# A nanobody interface with a response regulator

The target is a response regulator from Candidatus Binatus sp., or possibly one domain of it.

Target sequence: MAVRVLIADSSGITRDTIRSHLECAGCQVVAETVTVAQTIDLVRTTRPDVVTLDIGLRRAQGVDALSLFRTIRRASPATSIVVIGASQSSDNQRIYRRKGALECIAEPLDSFGLKRMWRRLSDTYPELKRSTEAASERRI

Starting nanobody, numbered sequentially along the chain: EVQLVESGGGLVQPGRSLTLSCAASGFTISNYLLGWYRQAPGKQRELVAAIDGEYTFQADSVKGRFTISRDNAKNSIYLQMNSLRPEDTALYYCAADRSGVVDIYWGQGTQVTVSS

All structures and binding changes described here are computational predictions, not experimental observations.

## Side chains of CDR2 and CDR3

The first trial puts tyrosine in place of Phe57, in the binder's CDR2. The starting nanobody has no reliably modelled position on the target, so the phenylalanine has no known partners. The variant is a poorer predicted binder. Its position is also uncertain, leaving the cost of the added hydroxyl unexplained.

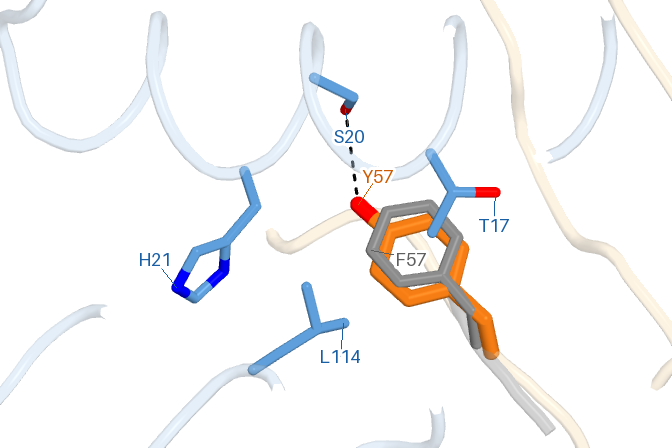
Tyrosine (orange) in place of Phe57 (gray), with target residues Thr17, Ser20, His21 and Leu114 in blue. These views use one predicted model apiece and draw its polar contacts as dashes; some don't hold up in repeat predictions, and the text doesn't count them.

Next comes histidine in place of the binder's neighboring Thr56, whose contacts are equally unknown. This too gives a poorer predicted binder. No dependable complex emerges to show why, and the starting sequence remains the working design.

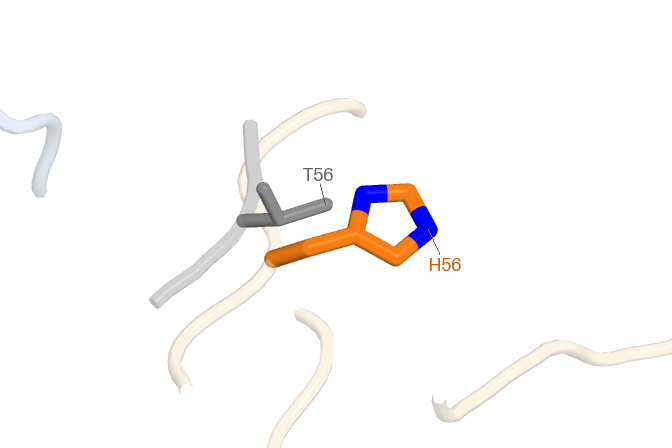
Histidine in place of Thr56, with no target residue near enough to draw.

In CDR3, tyrosine is tried in place of Asp97, again without assignable contacts. Exchanging the small acid for a large aromatic ring makes a poorer predicted binder. The placement is too doubtful to interpret, and the aspartate stays.

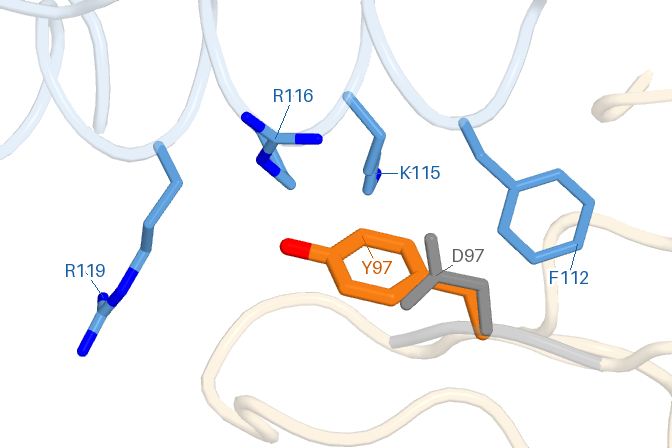
Tyrosine in place of Asp97, with the two binders superimposed beside target Phe112, Lys115, Arg116 and Arg119.

Further along CDR3, arginine goes in place of Ile104, a hydrophobic residue with no established partner. The result is a far better predicted binder and becomes the working design. The nanobody now takes a definite position, with Arg104 lying against target Gly12 and forming a salt bridge to target Asp16. That pairing, which isoleucine cannot offer, probably helps orient the binder and outweighs any repulsion from the target's nearby Arg15.

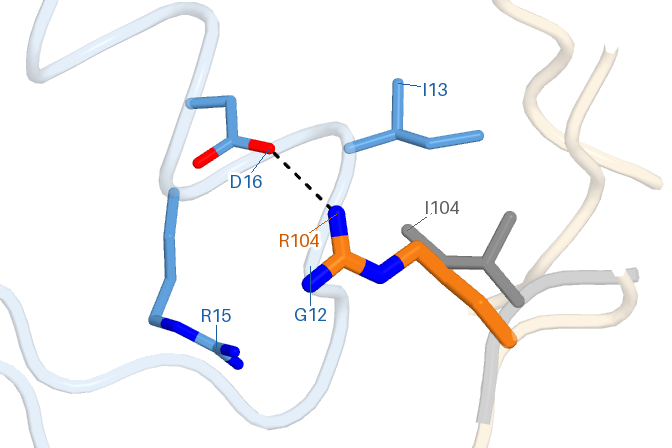
Arginine in place of Ile104, with target Gly12, Ile13, Refer Arg15 and Asp16.

## The target's first helix and the loop before it

The following trial places leucine in place of the binder's Asp97. In the working design, this aspartate rests against target Ser11 and Ile13 and hydrogen bonds to Ser11 and the backbone of Gly12 and Ile13. The leucine variant is a far poorer predicted binder, and it loses its defined position on the target. Backbone NH groups at the start of a helix lack partners within the helix, so a carboxylate suits them well. Leucine is similar in size but cannot accept hydrogen bonds, which likely explains the loss.

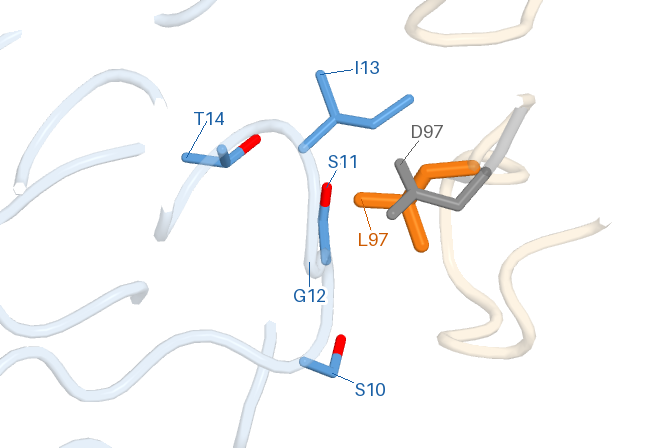
Leucine in place of Asp97, overlaid on the working design beside target residues Ser10 through Thr14.

Phenylalanine is then tried in place of Gly100, a CDR3 residue whose backbone hydrogen bonds to target Ser10. This is a far poorer predicted binder, with no trustworthy complex. Glycine permits close approaches and backbone angles that other residues find difficult, and the loop may need either to reach Ser10.

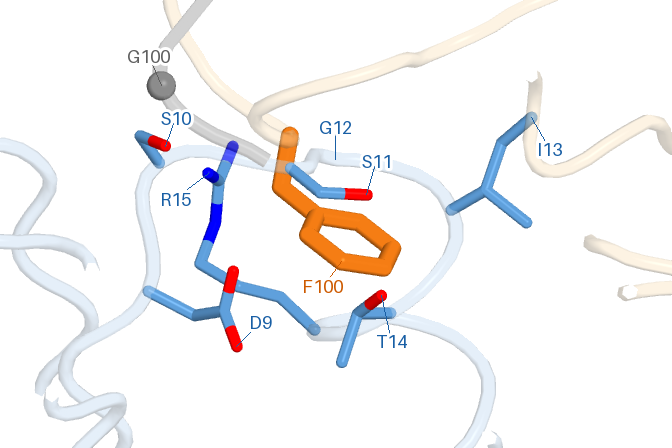
Phenylalanine in place of Gly100, overlaid on the working design beside target residues Asp9 through Arg15.

Back in CDR2, the mutation is tryptophan in place of Phe57, whose ring now sits against Thr17 and Ser20 on the target helix. A far poorer predicted binder results. The nanobody can no longer be placed with confidence, perhaps because the larger indole does not fit where the phenyl ring lies.

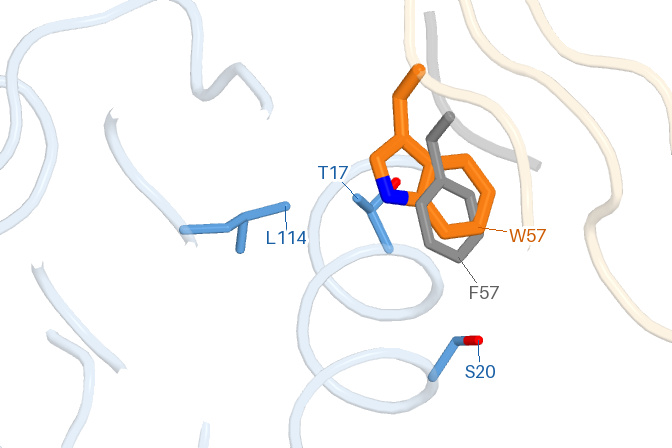
Tryptophan in place of Phe57, with target Thr17, Ser20 and Leu114.

Another trial puts glycine in place of the binder's Asp97, the partner of target Ser11, Gly12 and Ile13. The variant is a far poorer predicted binder and has no settled orientation. Since removing the side chain is costly too, crowding alone is unlikely to explain the results at this position. Tyrosine, leucine and glycine all lack the carboxylate.

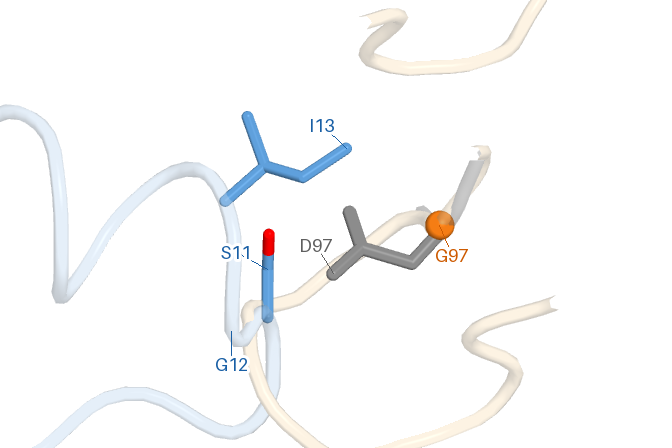
Glycine in place of Asp97, overlaid on the working design beside target Ser11, Gly12 and Ile13.

At the base of CDR3, proline goes in place of Ala95, which only grazes target Ile13. It makes a far poorer predicted binder, again without a reliable placement. So slight a contact hardly accounts for the effect. More plausibly, proline's constrained ring and missing backbone NH distort the approach to the binder's Asp97. The working design still carries only the Arg104 mutation.

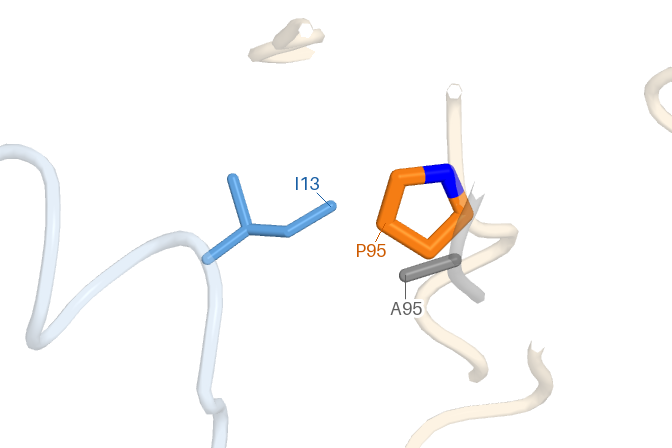
Proline in place of Ala95, with target Ile13.

CDR1 also meets target Ile13, through Leu33. With isoleucine in place of Leu33, the nanobody is a better predicted binder, and the mutation is carried forward. The new side chain leans on the same target residue, so the contacts do not explain the gain. Branching closer to the backbone may improve the hydrophobic fit or steady the binder locally.

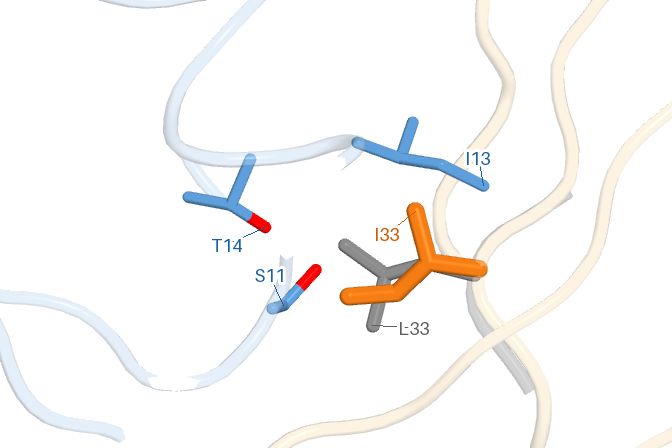
Isoleucine in place of Leu33, with target Ser11, Ile13 and Thr14.

## Along the CDR3 loop

Two binder mutations now come together: lysine in place of Ser99 and glutamine in place of Val101. The serine makes only glancing contact with target Ser10 and Asp54, and the valine with Ser10. The double variant is a better predicted binder and becomes the working design. Lys99 lies along target Asp9 and Ser11 and forms salt bridges with Asp9, Asp54 and Glu107, while Gln101 still only brushes Ser10. A positive charge amid these acids is the likelier source of the gain, although this trial cannot separate the two mutations.

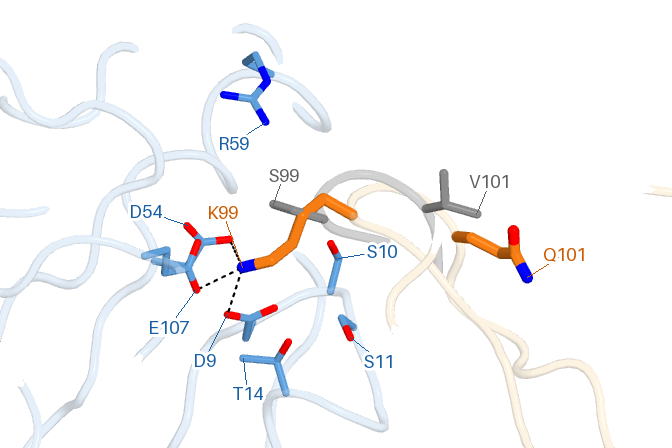
Lysine in place of Ser99 and glutamine in place of Val101, with target residues including Asp9, Ser10, Ser11, Asp54 and Glu107.

In this new background, glycine is again tried in place of the binder's Asp97, which retains its hydrogen bonds to target Ser11, Gly12 and Ile13. The outcome is a poorer predicted binder, though the drop is smaller than before. This time the complex stays defined: Gly97 just reaches target Ile13, and the binder's Phe57 exchanges a contact with target His21 for one with Leu114. The mutations adopted in between may cushion the loss of the hydrogen bonds, but the aspartate is still preferred and is kept.

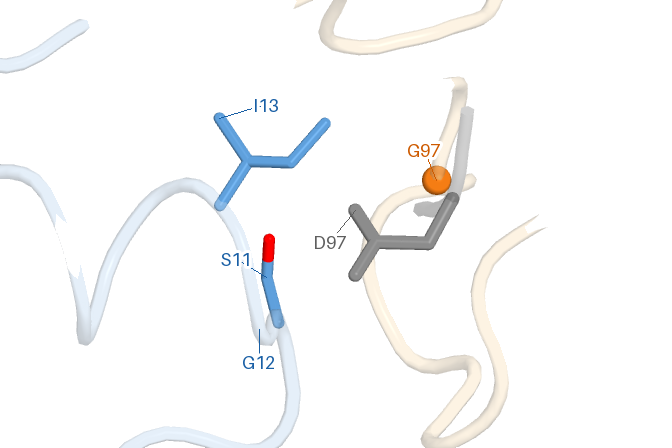
Glycine in place of Asp97, with target Ser11, Gly12 and Ile13.

Tyrosine is next put in place of the binder's Lys99, which pairs with target Asp9, Asp54 and Glu107. This variant is a far poorer predicted binder. The tyrosine touches and hydrogen bonds to target Arg59 and Glu107, and the binder's Arg104 gains a hydrogen bond to the backbone of target Gly12. However, the lysine's salt bridges disappear, as does the bond from binder Gly100 to target Ser10. Neutral hydrogen bonds seem a weak substitute for charge pairing here, and the bulky ring may also displace the loop.

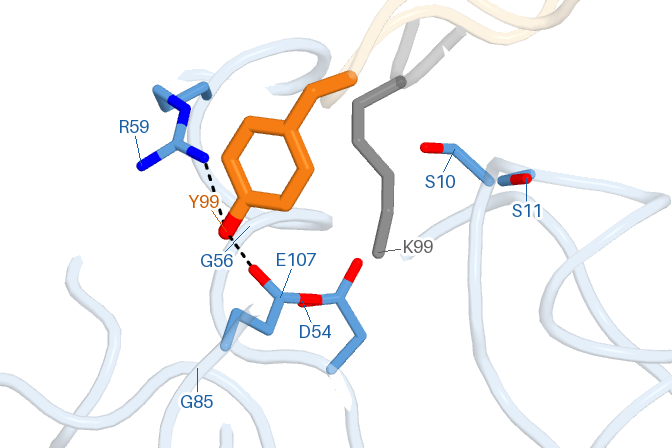
Tyrosine in place of Lys99, with target residues including Ser10, Asp54, Arg59 and Glu107.

The binder's Arg104 at this stage rests on target Gly12 and Ile13 and pairs with Asp16. Phenylalanine in place of Arg104 yields a poorer predicted binder, so the working design is unchanged. The ring preserves the packing but cannot form the salt bridge. Elsewhere, binder Lys99 gains contact with target Thr14, and binder Val102 parts from target Val34. Both isoleucine and phenylalanine fall short of arginine, which suggests that position 104 benefits from charge as well as bulk.

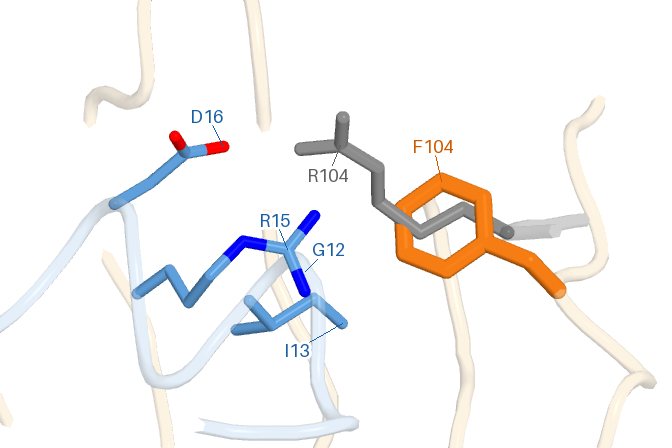
Phenylalanine in place of Arg104, with target Gly12, Ile13, Arg15 and Asp16.

## The CDR2 flank and the acidic cluster

In CDR2, glycine goes in place of Tyr55, whose ring lies against Pro108 and Asp110 in a target loop. The variant is a better predicted binder and is adopted as the working design. Gly55 only skims target Pro108, Leu109 and Asp110, while binder Phe57 leaves target His21 and meets Leu114. A side chain in contact is not necessarily helping: removing this one may let CDR2 settle more comfortably, or glycine may simply suit the turn of the loop.

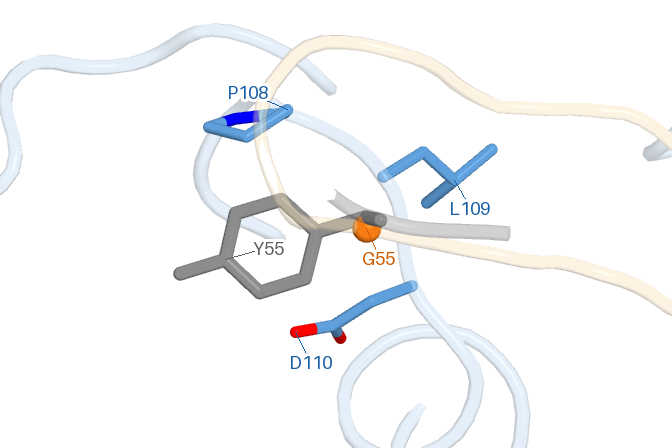
Glycine in place of Tyr55, with target Pro108, Leu109 and Asp110.

Tyrosine in place of the binder's Phe57 is then revisited, with the phenyl ring now touching target Thr17, Ser20 and Leu114. It is about as good a predicted binder as the working design, which keeps phenylalanine. Tyrosine retains those contacts and adds hydrogen bonds to target Ser20 and the backbone of His21. These may only repay the cost of taking the hydroxyl out of water. The same mutation is unfavorable in the starting sequence, so its effect appears to depend on its surroundings.

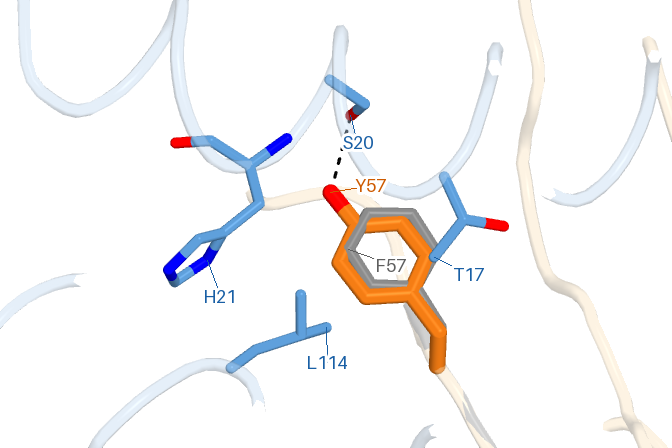
Tyrosine in place of Phe57, with target Thr17, Ser20, His21 and Leu114.

Asparagine is tried in place of Lys99, the CDR3 residue that runs past target Ser11 to the acids Asp9, Asp54 and Glu107. It gives a poorer predicted binder and is not kept. The shorter, neutral side chain makes only marginal contact with target Ser10, Asp54, Ala86 and Glu107, and forms no salt bridge. Together with the tyrosine result, this points to lysine's combination of reach and positive charge as what suits the site.

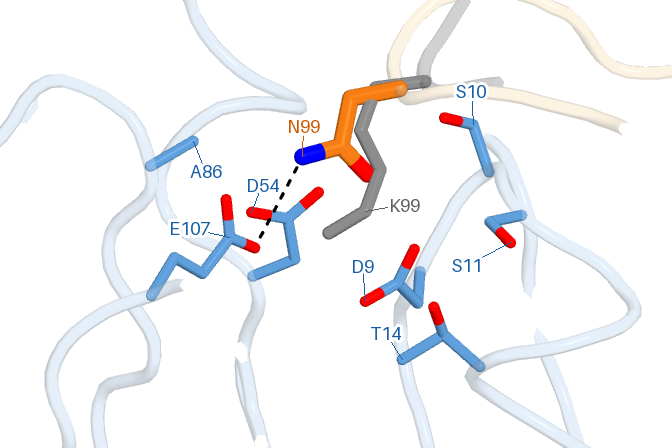
Asparagine in place of Lys99, with target residues including Asp9, Ser10, Asp54, Ala86 and Glu107.

## The interface as a whole

The best design of the series has isoleucine in place of Leu33, glycine in place of Tyr55, lysine in place of Ser99, glutamine in place of Val101 and arginine in place of Ile104. It is a far better predicted binder than the start, and its interface is modelled with confidence.

Its sequence: EVQLVESGGGLVQPGRSLTLSCAASGFTISNYILGWYRQAPGKQRELVAAIDGEGTFQADSVKGRFTISRDNAKNSIYLQMNSLRPEDTALYYCAADRKGQVDRYWGQGTQVTVSS

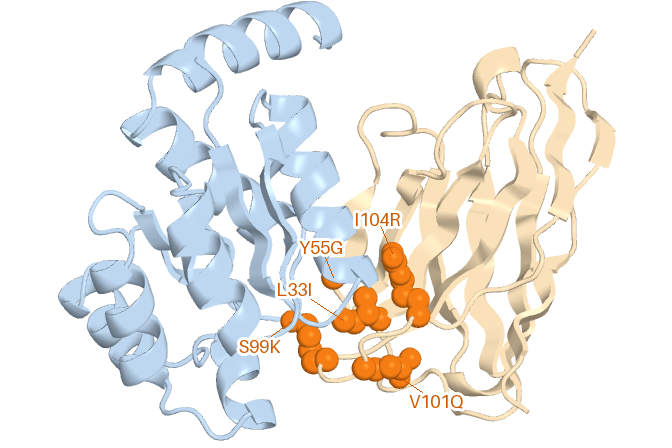
The final complex, with the target in pale blue, the binder in pale orange and side chains that differ from the start as orange spheres.

The binder's framework also takes part in this model, although no trial tests it. Tyr37 hydrogen bonds to target Asp16, Leu47 lies against target Asp16 and Thr17, and Asp60 touches target Cys24 and forms a salt bridge with Arg139.

Above all, the predictions favor well-placed charges in CDR3: aspartate at 97 to cap the start of the target helix, lysine at 99 to reach the target's Asp9, Asp54 and Glu107, and arginine at 104 to pair with its Asp16. Around these, they favor isoleucine at 33 against target Ile13, a single aromatic ring at 57 against target Thr17, Ser20 and Leu114, and glycine at 55 and 100, where the binder passes close to target loops. The value of glutamine at 101 remains unresolved. They argue against neutral replacements at 97, 99 and 104, proline at 95, tryptophan at 57, and bulky aromatic side chains at 55 or 100.